# Minibinder substitutions against a bacterial IS200-like transposase

The target is a bacterial transposase IS200 like protein, or possibly one domain of it.

Target sequence: MRNTLNPLNIVWCSKYRHKVLDGPLADFLKELIETICNNYEYELLNIEIMPDYVHLFISVPPYIAPTDIVKTIKSITAIELFKNYSDLKINKFWGSDLWSKGYYIGTAGTVTADTIQRYMDEQKNNL

Starting minibinder: MAIDFGDYAVAYGIDDGEAYILVYNINDLNADNTQLYELDDEDGNTVTIEVDDYIITATVKDGELEVEVEEQ

A model of the two together, with the target as the first chain:
């Protein structure tokens, strides 16, 4: 049986590009994203959490808008992560959002380090 | 930005000219329990959301969302 869904690469970064996504915090974030994907029926094919960005490779039903997926995951993760790491919100984000505005979405295929770096550079310029 | 109320949280913000409001159940993360609302970021735009005994009012003001949660 063939899967007719087109997988998506989704990348977004921490606000101010703070390198805070590591250690136990990154483990918590990974588990939270896995839970969201499982419960919202997003098929998580791969997840990579780097210190200042998240890269998801997911497959979703074609009737779900990709932007809704990103808004859902970013919103829930920001809130739940700050509940567990409230000092981070105050000390590193000054009460602001965990995530930078915007995101990258690409269709199936290879997302290269150059592509991620270009997206990251554009976020710095839009701060 | 977020507000907890009862078993729910409301997350909200303005991104790329679009205001969004996401309501989800903290103890039951599920698509059927999640409501996502979107509106233009024009001042005065508002949405009212009812969840159980709560009323959530979100209004765009000065390029930000003002969100209030009231219990009936």
């Amino acid at each position: 049986m063939r899967n007719t869904l087109n997988p998506l690469n989704i990348v977004w970064c921490s606000k101010y590009r703070h390198k805070v996504l590591d250690g136990p915090l990154a483990d918590f974030l990974k588990e939270l994203i896995e839970t969201i994907c499982n419960n919202y029926e997003y098929e998580l094919l791969n997840i990579e959490i780097m210190p200042d960005y998240v890269h998801l490779f997911i497959s979703v039903p074609p009737y779900i808008a990709p932007t809704d997926i990103v808004k859902t995951i970013k919103s829930i993760t920001a809130i739940e992560l700050f509940k567990n790491y409230s000092d981070l919100k105050i000390n590193k984000f000054w009460g602001s959002d965990l995530w930078s505005k915007g995101y990258y979405i690409g269709t199936a295929g290879t997302v290269t380090a150059d592509t991620i770096q270009r997206y990251m550079d554009e976020q710095k310029n839009n701060l | 930005m977020a507000i907890d109320f009862g078993d729910y949280a409301v997350a909200y913000g303005i991104d790329d000219g679009e205001a969004y409001i996401l309501v989800y159940n903290i103890n039951d993360l599920n698509a059927d329990n999640t409501q996502l609302y979107e509106l233009d970021d024009e001042d005065g735009n508002t949405v009212t959301i009812e969840v159980d005994d709560y009323i959530i009012t979100a209004t765009v003001k000065d390029g930000e969302l003002e969100v209030e949660v009231e219990e009936q």

All structures, and all verdicts on whether binding rises, falls or holds, are computed rather than measured.

## 1. A31→W

Binder loop residue A31 rests against target Y40. Replacing it with tryptophan is predicted to stabilize the complex, and this mutant becomes the running best. W31 lies against target Y40 and Y42 and hydrogen-bonds to the Y40 backbone. Some neighboring contacts are traded for others, but the gain plausibly comes from the large ring covering aromatic surface beyond alanine's reach.

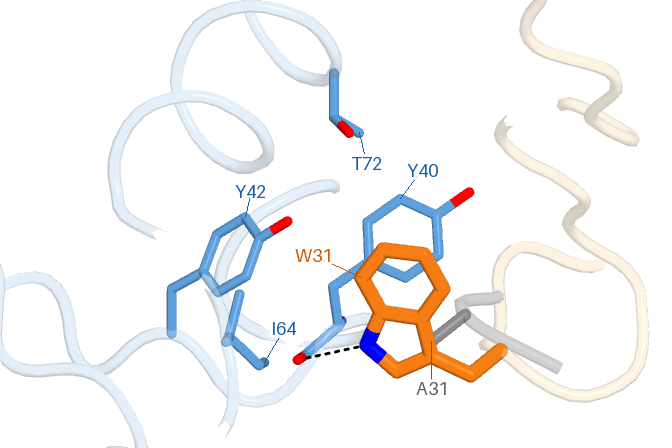
A31→W beside target Y40, Y42, I64 and T72, with the old side chain gray, the new one orange and target residues blue. The close-ups each come from a single predicted structure, whose polar contacts are dashed; only those that persist from model to model count as bonds in the text.

## 2. N30→S

In the same binder loop, N30 only grazes target N39 and Y40. The calculation disfavors serine here, so the running best stands. S30 is equally peripheral, and binder Y24 even gains contact with target I79. The contacts do not explain the loss.

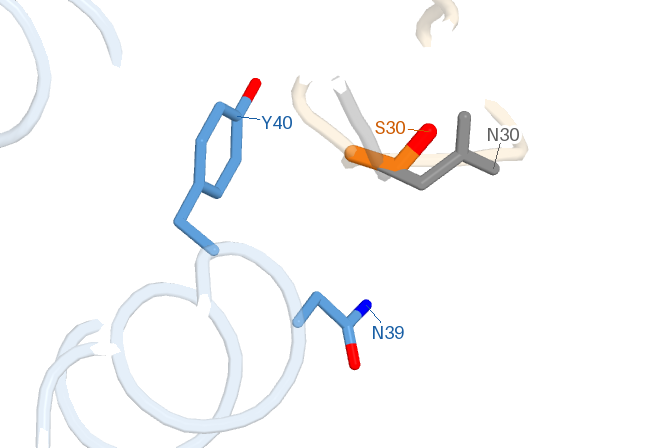
N30→S with target N39 and Y40.

## 3. M1→F, I14→E, L29→F

Binder M1, on the first strand, brushes target I79 and D97, while I14, on the second, brushes target K101. Loop residue L29 nestles against target I36, N39 and Y40. Together the substitutions are predicted to weaken binding greatly and are dropped. No reliable binding arrangement emerges, and the damage cannot be assigned to any one change.

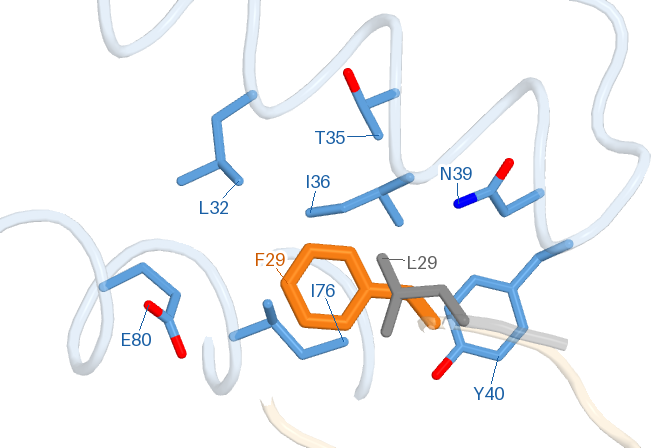
L29→F with target L32, T35, I36, N39, Y40, I76 and E80.

## 4. I26→S, W31→P, E38→T

Binder loop residues I26 and W31 lie against the target's E80 and its Y40/Y42 pair, respectively. On the fourth strand, binder E38 forms a salt bridge with target K71 but sits near the like-charged target D68. The calculation favors the combination, and all three substitutions enter the running best.

S26 hydrogen-bonds to target E80 and K83, P31 meets target N39 and Y40, and T38 only skims target K71. Binder A9 and Y24 gain contact with target I79. A hydroxyl may suit the charged patch better than isoleucine does, proline may stiffen the loop, and threonine may relieve repulsion, but none is tested alone.

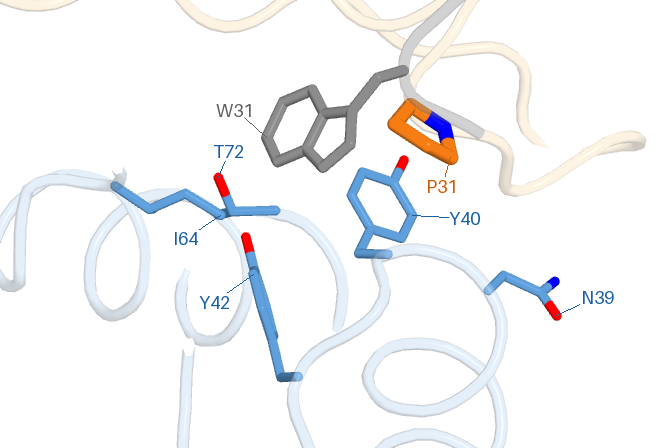
W31→P with target N39, Y40, Y42, I64 and T72.

## 5. L29→Y, T38→V

Binder L29 now touches target I76 and makes a backbone hydrogen bond to target N39, while binder T38 has little contact with target K71. This mutant is predicted to destabilize the complex severely and is set aside.

Y29 keeps the backbone bond, contacts target L32, I76 and E80, and hydrogen-bonds to E80. V38 stays marginal, and binder M1 loses its backbone bond to target D97. The ring may fit poorly, or valine may be ill suited beside target D68 and K71. Either way, extra contacts do not guarantee a better prediction.

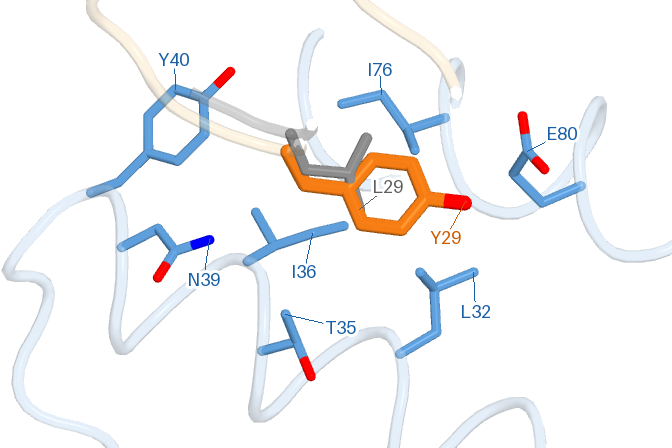
L29→Y with target L32, T35, I36, N39, Y40, I76 and E80.

## 6. N30→S

The serine substitution returns, now next to binder P31, where N30 just brushes target Y40. It is expected to hurt, leaving the running best unchanged. S30 makes only glancing contact with target N39 and Y40. The same result beside both W31 and P31 suggests that asparagine supports the loop's shape.

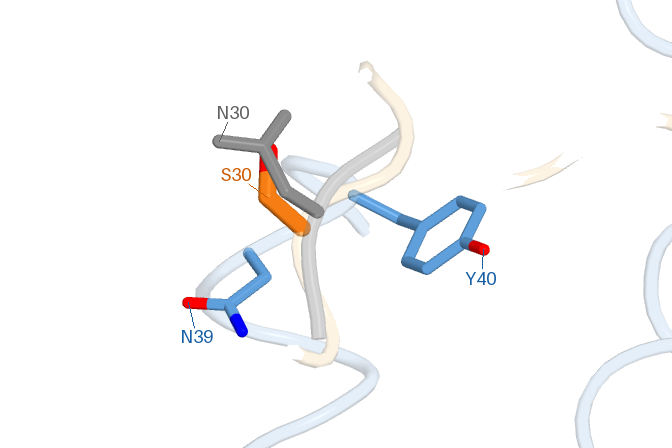
N30→S with target N39 and Y40.

## 7. I14→L, N30→S

Binder I14 and N30 sit at the fringe of the interface, by target K101 and Y40 respectively. The pair of substitutions is predicted to weaken binding and is not kept. L14 remains barely in reach of target K101, and S30 skims target N39. Since N30→S is disfavored alone, it could account for the result without any effect from leucine.

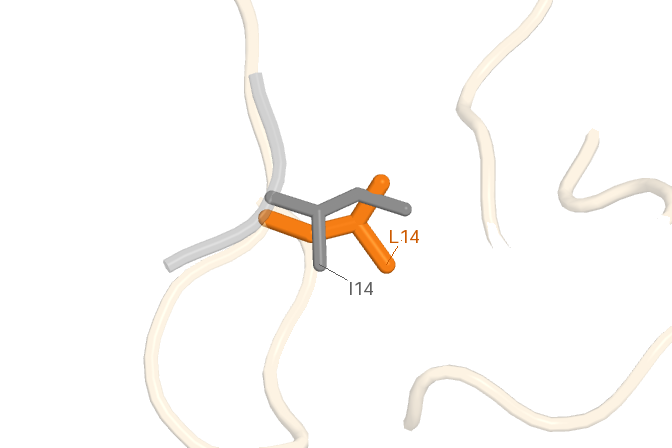
I14→L, with no target residue close enough to be drawn.

## 8. A2→V

On the binder's first strand, A2 sits against target I79. Valine is disfavored by the calculation, so alanine stays. V2 still touches I79, but binder M1 loses its backbone hydrogen bond to target D97. The branched side chain may nudge the end of the strand out of position.

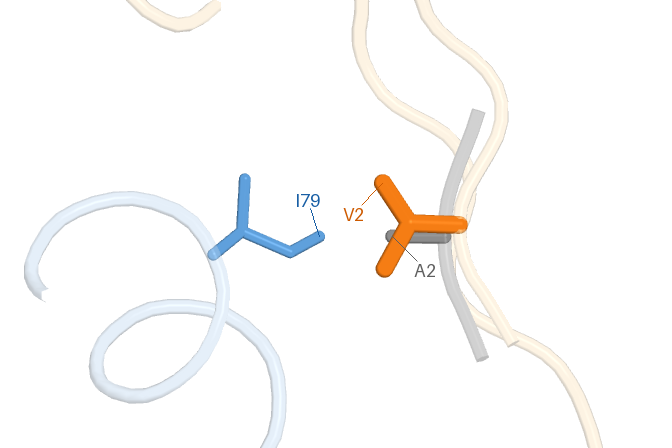
A2→V with target I79.

## 9. E18→D, L22→A, N30→S

On the binder's third strand, E18 forms a salt bridge with target K71 and L22 leans on target T72. Binder N30 grazes target Y40. Shortening all three is expected to hurt badly, and the mutant is discarded. The model cannot place it on the target with confidence. Aspartate may fall short of the lysine and alanine may leave a gap, adding to the cost of serine.

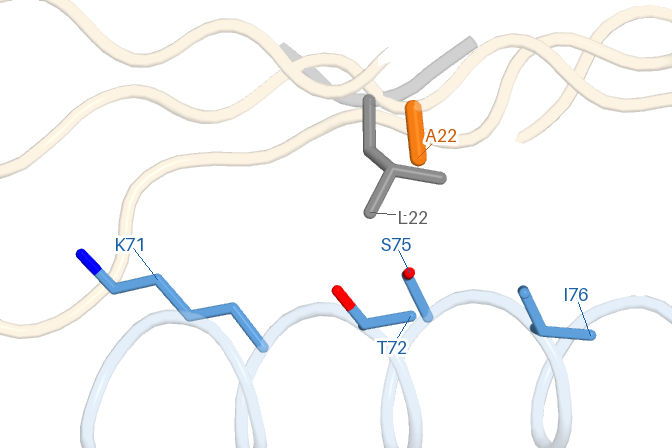
L22→A with target K71, T72, S75 and I76.

## 10. A9→I, E18→Q, L29→V

Binder A9, on the second strand, touches target I79. Binder E18 pairs with target K71, and binder L29 meets target N39 and I76. The calculation strongly disfavors this mutant, and the running best is retained. Its docking is too uncertain to read contacts from. Crowding at position 9, lost charge at 18 and shorter reach at 29 are all possible causes.

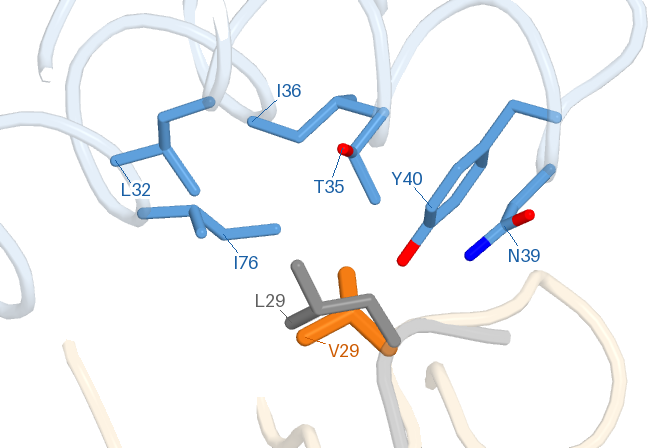
L29→V with target L32, T35, I36, N39, Y40 and I76.

## 11. L29→I

Here binder L29, with its backbone bond to target N39 and side chain on target I76, changes alone. Predicted binding is essentially unchanged, and the running best keeps leucine. I29 preserves both interactions and also touches target E80. An aliphatic side chain of the same size apparently does the same job.

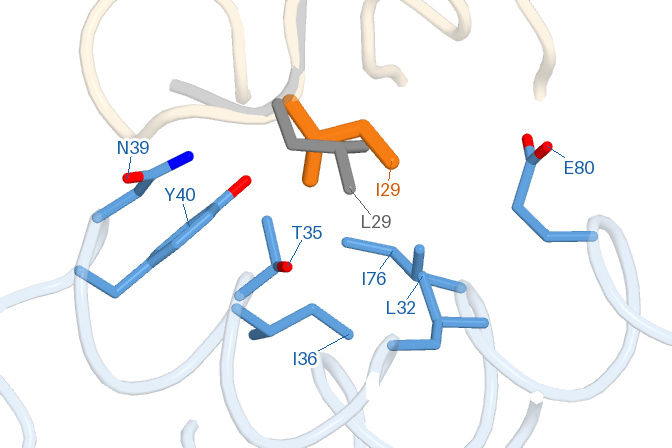
L29→I with target L32, T35, I36, N39, Y40, I76 and E80.

## 12. Y24→M, L29→F

Binder Y24, on the third strand, spans target I76, I79 and E80 and hydrogen-bonds to E80. Binder L29 shares target I76 and bonds to target N39. The double substitution is predicted to destabilize the complex and is not adopted.

M24 keeps the packing without the hydrogen bond. F29 spreads over target L32, T35, I36, I76 and E80 but loses the N39 bond. Binder D4 loses its salt bridge to target K83, and binder S26 its bonds to target E80 and K83. New contacts from binder M1 and A2 to target K89, S96 and D97 seem not to compensate for this disrupted polar network.

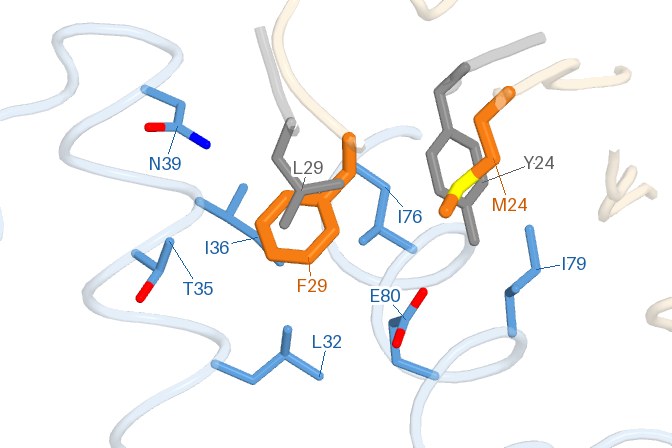
L29→F and Y24→M with target L32, T35, I36, N39, I76, I79 and E80.

## 13. A2→K, L22→F

Binder A2 and L22 contact helix residues I79 and T72 of the target, respectively. A large weakening of binding is predicted, so neither substitution carries forward. No dependable model of the complex results. Both side chains grow and may hold the binder's sheet off the helix, though their effects cannot be separated.

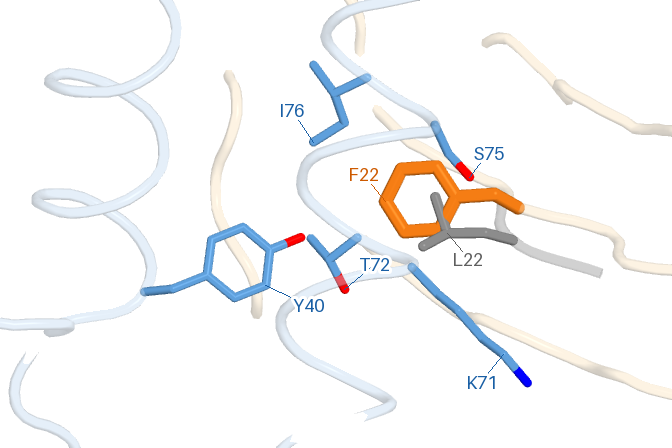
L22→F with target Y40, K71, T72, S75 and I76.

## 14. D4→E, D28→V

Binder D4, on the first strand, forms a salt bridge with target K83, whereas loop residue D28 has no lasting target contact. This mutant is predicted to strengthen binding and becomes the running best.

E4 keeps the salt bridge and also lies along target K83, while V28 still has no steady partner. Binder N30 gains a backbone hydrogen bond to target Y40, and binder P31 loses contact with target N39. Glutamate's extra reach may help, as may a loop adjustment caused by valine; neither is isolated.

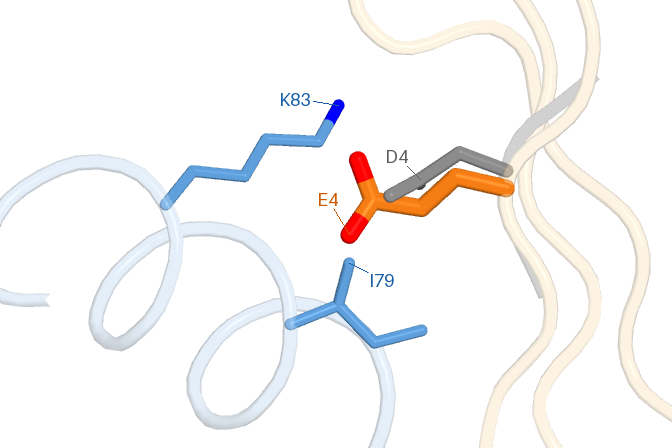
D4→E with target I79 and K83.

## 15. A11→L

On the binder's second strand, A11 sits against target S75. Leucine is expected to hurt severely and is rejected. This change alone leaves the binder without a trustworthy placement, suggesting that the sheet approaches the helix too closely here to admit a bulky side chain.

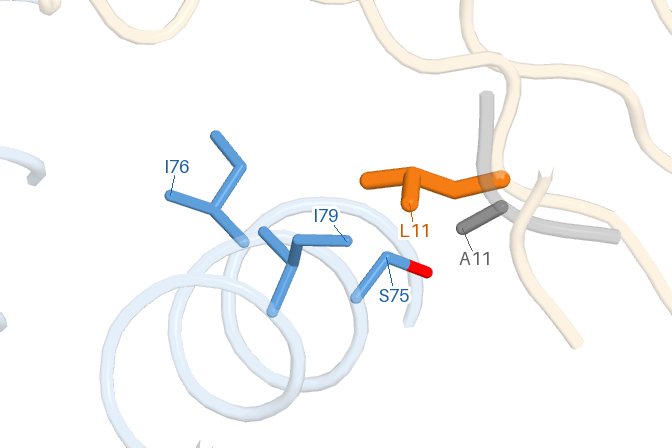
A11→L with target S75, I76 and I79.

## 16. M1→K, A2→V, L29→W

Binder M1 bonds through its backbone to target D97, binder A2 touches target I79, and binder L29 meets target N39 and I76. The calculation heavily disfavors the three substitutions, and the running best stands. The bound arrangement is unresolved. A2→V is already disfavored alone, and the added charge or the large ring may deepen the loss.

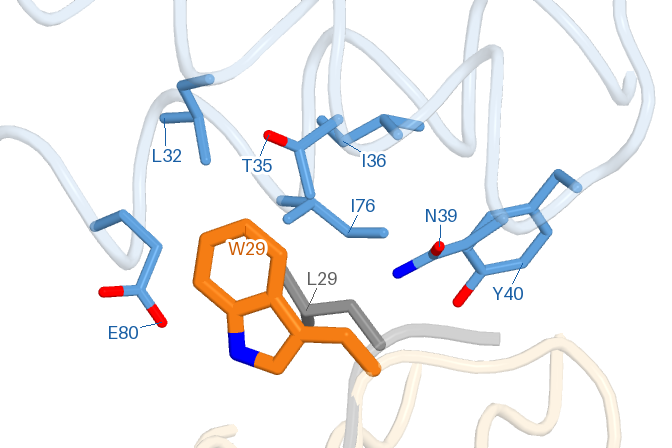
L29→W with target L32, T35, I36, N39, Y40, I76 and E80.

## What the predictions favor

The overall best is mutant 14, which differs from the start by D4→E, I26→S, D28→V, A31→P and E38→T. It is predicted to bind far better than the starting design, with a confidently modelled interface.

Final minibinder: MAIEFGDYAVAYGIDDGEAYILVYNSNVLNPDNTQLYTLDDEDGNTVTIEVDDYIITATVKDGELEVEVEEQ

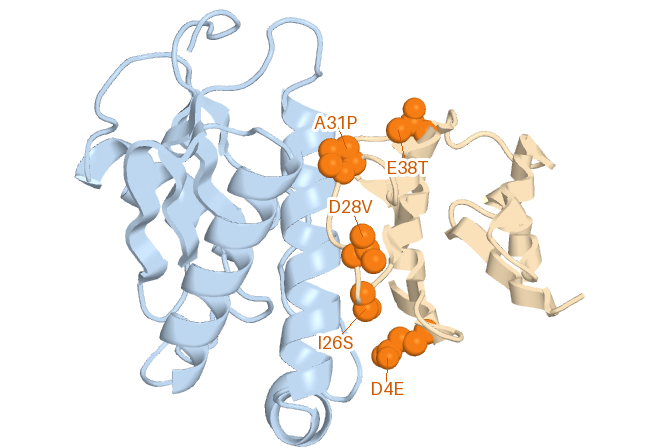
The whole final complex, with the target pale blue, the binder pale orange and side chains that differ from the start as orange spheres.

The predictions favor a sheet fitted closely against the target helix running through K71 to K83. Binder A2 and A9 meet target I79, and binder A11 meets target S75. These positions appear to need small side chains, with direct evidence at 2 and 11. Binder L22 covers target T72 and S75, and binder Y24 covers target I76, I79 and E80. Replacements at 22 and 24 fare poorly, though only combinations are tested.

The helix's charged residues are matched by polar partners: binder E18 for target K71, binder E4 for target K83, and the hydroxyls of binder Y24 and S26 for target E80, with S26 also reaching K83. Near target D68, the favored design has neutral binder residues L36 and T38.

At binder position 29, the predictions favor leucine or isoleucine against target I76. Beside it, they favor keeping binder N30, while binder P31 and T34 cover target Y40. Tryptophan at 31 also improves on alanine.

The changes to avoid are added bulk at the binder's close-fitting alanines and serine at 30. Aromatic residues at 29 and replacements of E18 also warrant caution: every mutant carrying one is disfavored, although always alongside other substitutions.